# A nanobody against a Paceibacterota carrier domain protein

The starting design was a nanobody (VHH) set against a carrier domain-containing protein from Candidatus Paceibacterota. Every structure and outcome here was computed, and none came from an assay.

Target: MTAAAAILAQVSNTIAEITGNDIEEVVAEALFEDDLGMSELELEKVIRTLNKKLGINLQLETVLSEGIEDVGALAQMVAEETELG

Starting binder: QVQLQESGGGLVQAGGSLRLSCAASGRTDSILMMGWFRKAPGKEREFVAAIDWDFDYTYYADSVKGRFAFSRDNAKNTVYLQMNSLKPEDTAVYYCVAYALRPGPSGRNVLSEYWGQGTQVTVSS

Computed backbone of the complex, before any changes:
């Protein structure tokens, strides 16, 4: 498992925990609204949880303005906020 | 830093069971995931299993699904790999790995890998 794969796992696990979706459904291509039924409130809670867990400071406003709509895109944004060693 | 100590390896007959342990020490509050890899002679290191530190989601390589079970004792910062229905092809050195955050020189967190020394598992036919 690479560090990038570990970041994707952190994002996927957090989404599954907050939304109640089965982890098998929370794949990189899954769309927040259409595939996972995720509300904006749930997305905000995911972002807050990831910030605390990873020591980063993503803003919901930035995620929305950048057009981030799927699990993989969020994971890429999170990875950009975290240095991979 | 995170230090890892594996134990529980040994020699076992095919069809038998072993339980590996990995004790983590040091900055264990920075751990995001723990995992097991294995290395057989002449083969590349192979992913075996991983566990998410906060939510306990587990991941398995296809070759071990249904036979191996990953678990954790939160009170002791220790993870376990229960290996059942062992086959000769499971023979390898098994390594514990931790994926953990550390402060980087840029001021950003760095996600780093920390590895144990390994424990030998030998499955005889």
């Amino acid at each position: 498992m690479t560090a990038a794969a570990a970041i994707l796992a952190q994002v996927s696990n957090t989404i599954a925990e907050i939304t109640g979706n089965d982890i098998e459904e929370v794949v990189a291509e899954a769309l927040f609204e259409d595939d996972l039924g995720m509300s904006e409130l749930e997305l905000e809670k995911v972002i807050r949880t990831l910030n605390k867990k990873l020591g980063i400071n993503l803003q919901l406003e930035t995620v929305l303005s950048e057009g981030i709509e799927d699990v993989g895109a969020l994971a890429q944004m999170v990875a950009e906020e975290t240095e991979l060693g | 830093q995170v230090q890892l100590q594996e134990s529980g390896g040994g020699l076992v007959q095919a069809g038998g069971s072993l339980r590996l342990s990995c004790a983590a020490s040091g900055r264990t509050d920075s751990i995001l995931m723990m995992g097991w890899f294995r290395k057989a002679p002449g083969k590349e290191r192979e992913f075996v299993a991983a566990i998410d530190w906060d939510f306990d989601y587990t991941y398995y390589a296809d070759s071990v699904k249904g036979r191996f079970a990953f678990s954790r004792d939160n009170a002791k910062n220790t993870v376990y790999l229960q290996m059942n229905s062992l086959k000769p092809e499971d023979t390898a050195v098994y390594y514990c790995v931790a994926y953990a955050l550390r402060p980087g020189p840029s001021g950003r967190n760095v996600l780093s890998e920390y590895w144990g020394q390994g424990t030998q598992v030998t499955v005889s036919s």

Numbering runs sequentially along each chain, not by an antibody scheme. The binder's CDR2 lay along the target's helical residues Asn13, Thr14 and Glu17, while CDR1 touched Gln10 and Leu54. CDR3 reached both ends of the target chain, around Met1 and Glu83. Each candidate changed binder residues in the running best, initially the starting design.

## CDR3 at the target's termini, CDR1 and CDR2 on its helices

The first candidate changed Tyr99 to Ser and Val110 to Arg in CDR3. The tyrosine had rested on the target's Met1 and hydrogen-bonded to its backbone, and the valine had touched Glu83. The binder was predicted to hold on far more loosely than the running best. No reliable pose emerged, so neither change could be singled out.

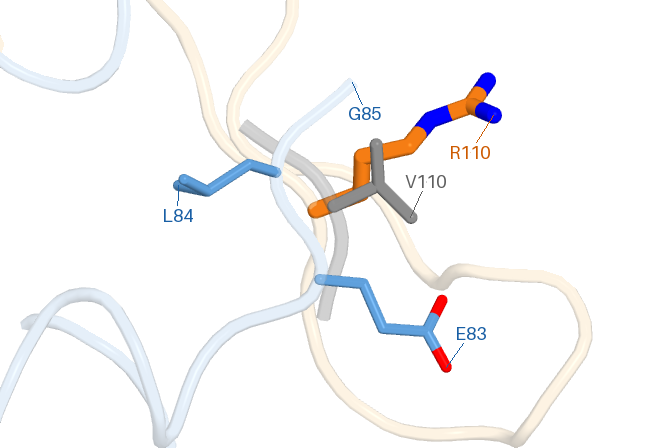
Val110 to Arg beside the target's Glu83, Leu84 and Gly85, with the old side chain gray, the new one orange and target residues blue. These views use one predicted model apiece and draw its polar contacts as dashes; some don't hold up in repeat predictions, and the text doesn't count them.

Next came Leu32 to Ser in CDR1 and Tyr57 to Phe in CDR2. Leu32 had touched the target's Gln10 and Leu54. Tyr57 had lain against Asn13, Ala16 and Ile23 and hydrogen-bonded to the side chain and backbone of Glu17. The pair sharply decreased predicted affinity. The binder's placement became uncertain; losing the leucine's nonpolar bulk, the tyrosine's hydroxyl or both may have been responsible.

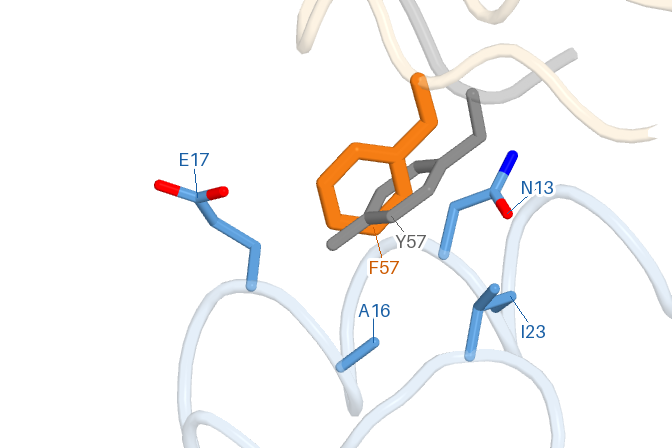
Tyr57 to Phe near the target's Asn13, Ala16, Glu17 and Ile23.

Tyr57 to Val with Tyr99 to Gln replaced the rings at the target's Glu17 and Met1. For predicted binding, this was strongly detrimental. Again there was no dependable pose, plausibly because two separate patches lost an aromatic hydrogen-bonding partner at once.

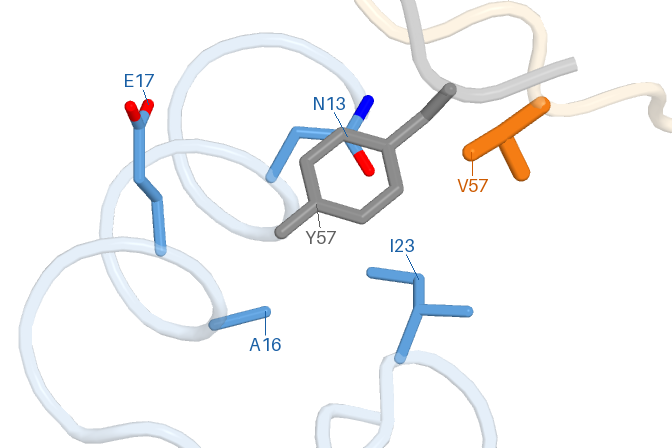
Tyr57 to Val near the target's Asn13, Ala16, Glu17 and Ile23.

Another candidate combined Ala50 to Pro in CDR2 with Arg108 to Lys in CDR3. Ala50 had grazed the target's Met1, and Arg108 had hydrogen-bonded to the backbone of Glu80. The variant was predicted to bind worse. Pro50 met Met1, while Lys108 kept the hydrogen bond and touched Glu81 and Glu83. These contacts did not explain the decline, though proline may have strained the binder's backbone.

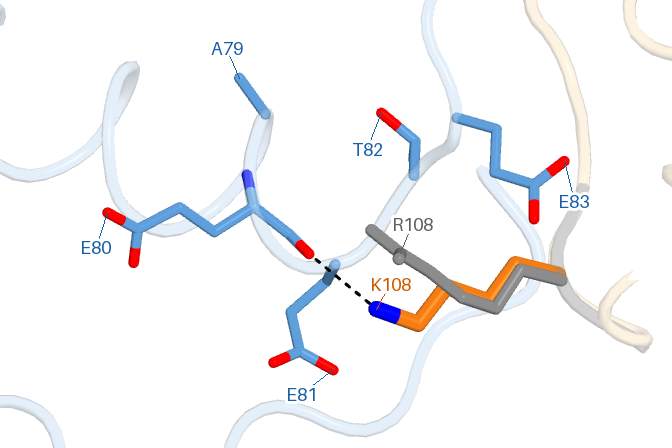
Arg108 to Lys beside the target's Glu80, Glu81, Thr82 and Glu83.

Glu113 to Gly removed a CDR3 side chain that only brushed the target's Met1 and Ala3. The predicted effect, judged against the running best, was neutral. Gly113 made no lasting contact, suggesting that the glutamate had contributed little. The starting design remained the running best.

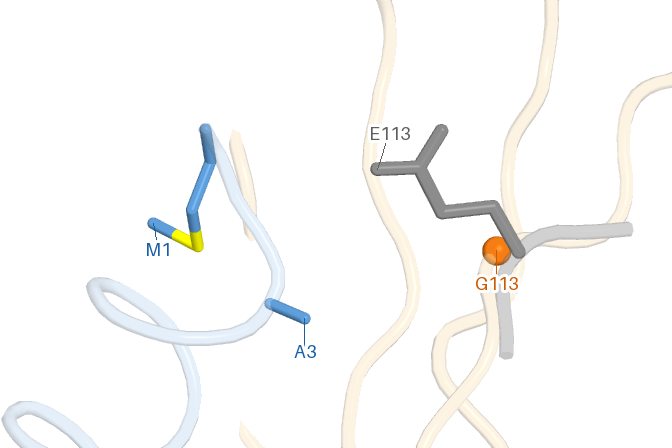
Glu113 to Gly near the target's Met1 and Ala3.

## Around the target's Ala3, Ile7, Asn13 and Leu54

Tyr59 to Phe in CDR2 came with Leu111 to Val in CDR3. Tyr59 had hydrogen-bonded to the target's Asn13. Leu111 had sat against Ala3 and Ile7, with backbone hydrogen bonds to Glu83 and Gly85. The complex was predicted to be tighter, and this became the running best. Phe59 lay against Asn13 and Ile23, and Val111 kept Ala3 and Ile7 without the backbone bonds. The binder's Ser106 gained a backbone hydrogen bond to Glu83, while Asp52 lost its salt bridge to the target's Lys53. The smaller side chains may have let the loops settle differently, but neither change was tested alone.

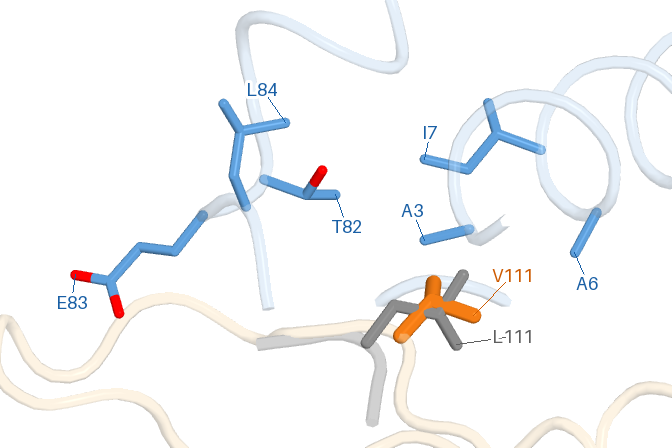
Leu111 to Val among the target's Ala3, Ala6, Ile7 and Glu83.

The next candidate changed Leu101 to Val and Glu113 to Leu, both in CDR3. Leu101 had touched the target's Leu54, and Glu113 had skimmed Met1, Thr2 and Ala3. The binder was expected to hold on more tightly than the running best, and both changes were carried forward. Val101 retained Leu54 and Leu113 settled against Ala3, while the binder's Leu32, Met33 and Phe47 gained contacts and Phe59 left Ile23. A nonpolar partner probably suited Ala3's methyl group, although the gain belonged to the pair.

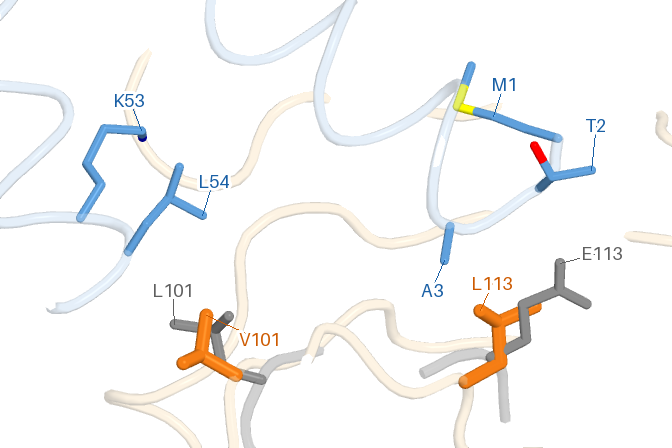
Glu113 to Leu and Leu101 to Val near the target's Met1, Ala3 and Leu54.

Tyr57 to Ile was paired with Arg108 to Asp. Tyr57 had been bonded to the target's Glu17, while Arg108 had hydrogen-bonded to the backbones of Glu80 and Thr82 and touched Glu83. Predicted affinity decreased greatly. Ile57 reached only Asn13 and Ile23, and Asp108 placed a negative charge close to Glu83. Lost hydrogen bonds and charge repulsion could both have contributed.

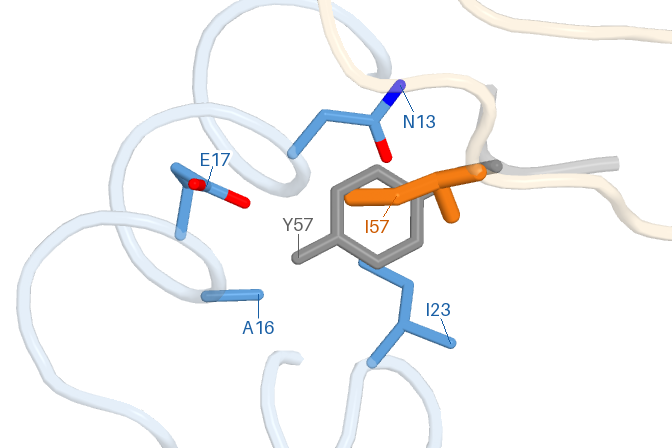
Tyr57 to Ile near the target's Asn13, Ala16, Glu17 and Ile23.

Val101 to Trp and Val111 to Gln altered the residues facing the target's Leu54 and its Ala3 and Ile7, respectively. The combination was highly detrimental to predicted binding. No trustworthy pose was found. Tryptophan may have been too large, or glutamine too polar for its hydrophobic neighbors.

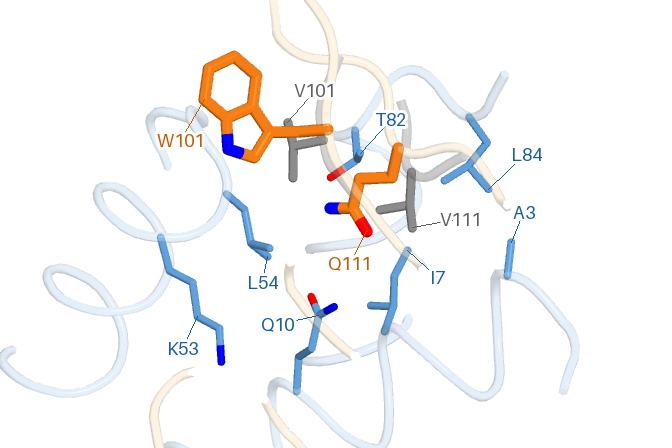
Val111 to Gln and Val101 to Trp near the target's Ala3, Ile7 and Leu54.

## CDR3 along Glu83 and CDR2 along Glu17

Val110 to Thr changed only a CDR3 residue resting on the target's Glu83. This variant was predicted to bind better and became the running best. Thr110 kept that contact, and the binder's Ala50 now met Met1. Threonine has valine's shape with a hydroxyl in place of one methyl, which may have suited the charged neighbor, though no new hydrogen bond appeared.

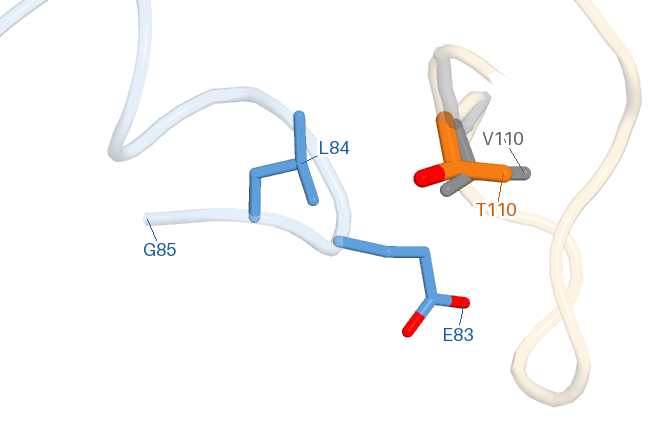
Val110 to Thr beside the target's Glu83, Leu84 and Gly85.

Tyr57 to Met accompanied Gly107 to Arg in CDR3. Tyr57 had still spanned the target's Asn13, Ala16, Glu17 and Ile23, whereas Gly107 had hardly reached Glu83. The effect on predicted binding was a large reduction. The pose was left unresolved. Methionine could not supply the tyrosine's hydrogen bonds, and the loop may also have needed glycine's flexibility.

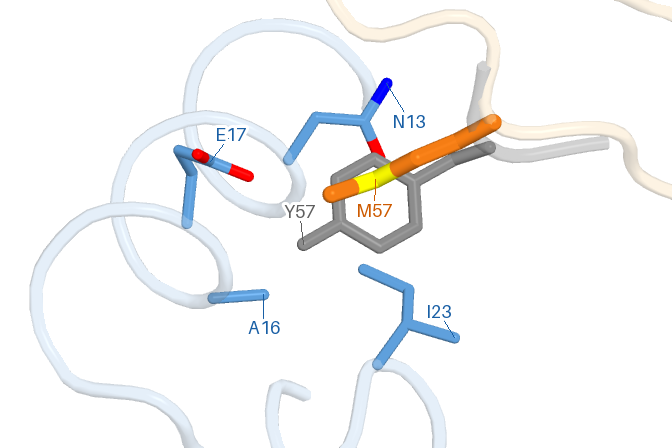
Tyr57 to Met near the target's Asn13, Ala16, Glu17 and Ile23.

Phe55 to Gln in CDR2 was tried with Ser106 to Asn in CDR3. Phe55 had covered the target's Asn13, Thr14 and Glu17, and Ser106 had hydrogen-bonded to Glu83. The modelled complex was likely far looser than with the running best. Gln55 touched only Glu17, and Asn106 kept the backbone bond to Glu83 but lost the side-chain one. Either reduced helix coverage or the missing bond could have mattered.

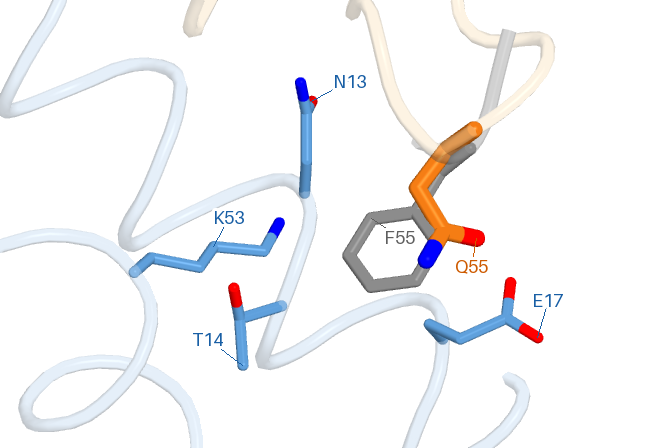
Phe55 to Gln near the target's Asn13, Thr14, Glu17 and Lys53.

Asp52 to Tyr and Tyr57 to His both fell in CDR2. Asp52 had touched and hydrogen-bonded to the target's Asn13, next to the bonds between Tyr57 and Glu17. The binder was predicted to hold on much more loosely. Tyr52 lay against Ala9 and Asn13, and His57 reached only Ile23. Neither kept its hydrogen bonds, which probably weakened the attachment to this helix.

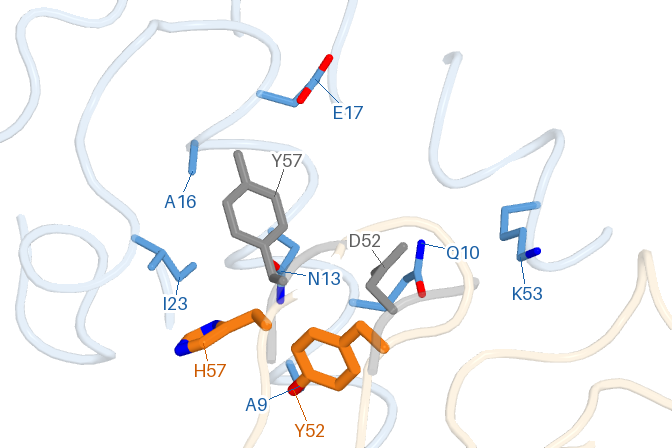
Tyr57 to His and Asp52 to Tyr near the target's Ala9, Asn13, Glu17 and Ile23.

Arg102 to Asp reversed the charge of a CDR3 residue with no persistent target contact. It left predicted affinity essentially unaltered and was not carried forward. Asp102 also stayed clear of the target, which likely explained why its charge mattered so little.

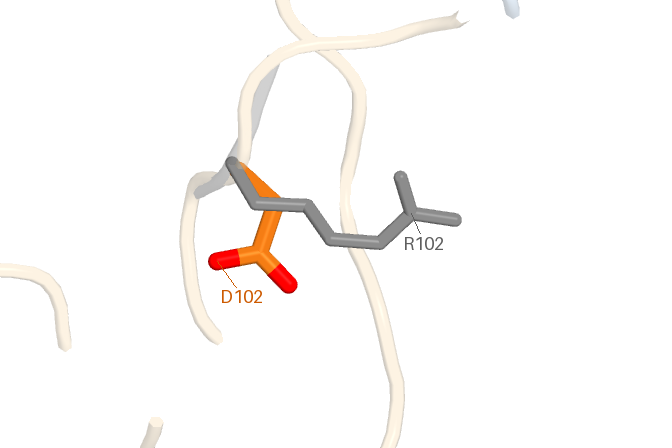
Arg102 to Asp, with no target residue close enough to be drawn.

## Around the target's Leu54, Gly55 and Gln10 to Glu17

Asn109 to Leu replaced a CDR3 side chain that had hydrogen-bonded to the backbones of the target's Leu54 and Gly55. For predicted binding, it was detrimental. Leu109 touched Gly55 and kept the position's backbone bond to Glu83, but lost the side-chain bonds. The exposed target backbone apparently favored an amide partner over a hydrocarbon of similar size.

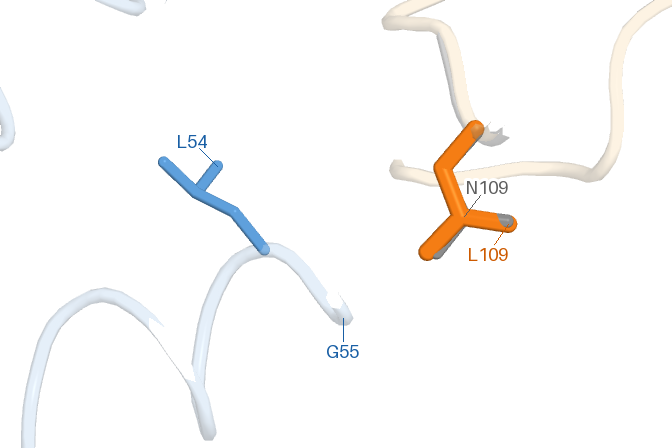
Asn109 to Leu beside the target's Leu54 and Gly55.

Asp52 to Leu changed CDR2's hydrogen-bonding partner for the target's Asn13, this time alone. The variant was computed to bind far worse. Leu52 rested on Ala9 and Asn13 without the bond, and the binder's Leu32 and Tyr57 lost contact with Gln10 and Asn13, respectively. Together with the earlier tyrosine, this suggested that added packing could not replace the small polar group.

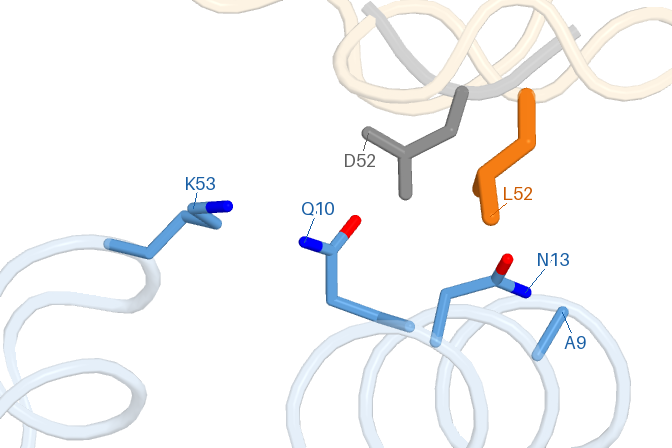
Asp52 to Leu near the target's Ala9, Gln10, Asn13 and Lys53.

Phe55 to Leu was combined with Asn109 to Lys. Phe55 had lain over the target's Asn13, Thr14 and Glu17, and Asn109 had bonded to the Leu54 and Gly55 backbones. The predicted effect was a large reduction in binding. Leu55 lost Thr14, as glutamine had, and Lys109 touched Gly55 without the side-chain bonds, as leucine had. Both losses may have counted.

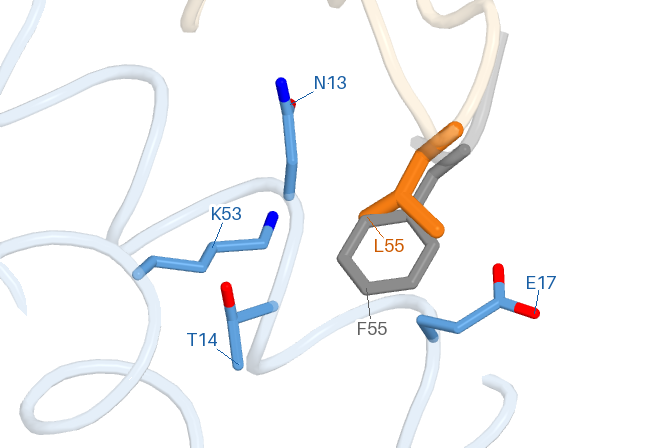
Phe55 to Leu near the target's Asn13, Thr14, Glu17 and Lys53.

Leu32 to Trp enlarged the CDR1 residue that sat against the target's Gln10, Lys53 and Leu54. The complex was predicted to be much looser than with the running best. Trp32 added Ala6, Ile7 and a backbone hydrogen bond to Gln10, but left Lys53. The binder's Ala50 and Tyr99 no longer rested on Met1, and Ser106 lost its backbone bond to Glu83. The large ring may have gained its contacts by displacing others.

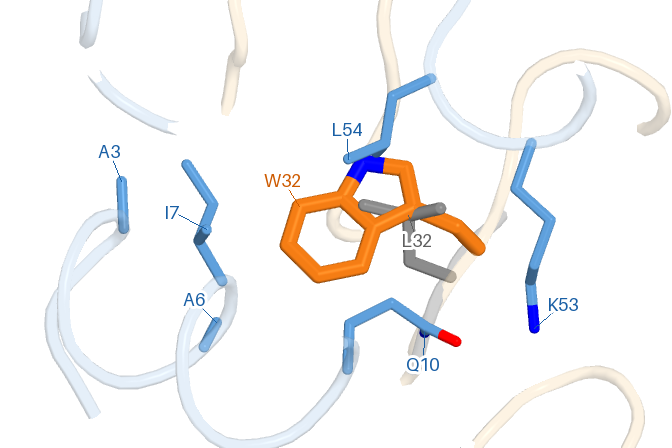
Leu32 to Trp among the target's Ala6, Ile7, Gln10, Lys53 and Leu54.

## The whole interface

The best design carried Tyr59 to Phe, Leu101 to Val, Val110 to Thr, Leu111 to Val and Glu113 to Leu. It had a confidently modelled interface and was predicted to bind far better than the start.

Final binder: QVQLQESGGGLVQAGGSLRLSCAASGRTDSILMMGWFRKAPGKEREFVAAIDWDFDYTFYADSVKGRFAFSRDNAKNTVYLQMNSLKPEDTAVYYCVAYAVRPGPSGRNTVSLYWGQGTQVTVSS

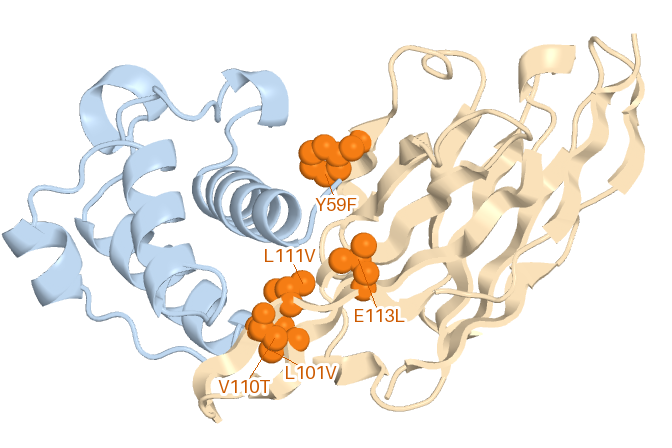
The final complex, with the target pale blue, the binder pale orange and side chains that differ from the start as orange spheres.

Along the target's helix, the predictions favored a small hydrogen-bonding residue, Asp52, against Asn13, and aromatic cover from Phe55 and Tyr57, the latter bonded to Glu17. Every replacement of those rings fared badly, though always alongside a second change. The binder's Asp54 supplied a salt bridge to the target's Lys53.

Near the target's Ala3, Ile7 and Leu54, the predictions favored modest aliphatic side chains: Leu32, Val101, Val111 and Leu113. The target's Met1 was surrounded by the binder's Met33, Phe47, Ala50, Phe59 and Tyr99. Polar partners were favored at the target's Gly55 loop and acidic tail, with Asn109 bonding to the backbone and Ser106, Arg108 and Thr110 around Glu83.

Single changes argued against tryptophan at binder position 32 and against trading the hydrogen bonds of Asp52 or Asn109 for hydrophobic contact. Paired changes cautioned, less firmly, against a negative charge at 108, great bulk at 101, a polar residue at 111 and the loss of Tyr99.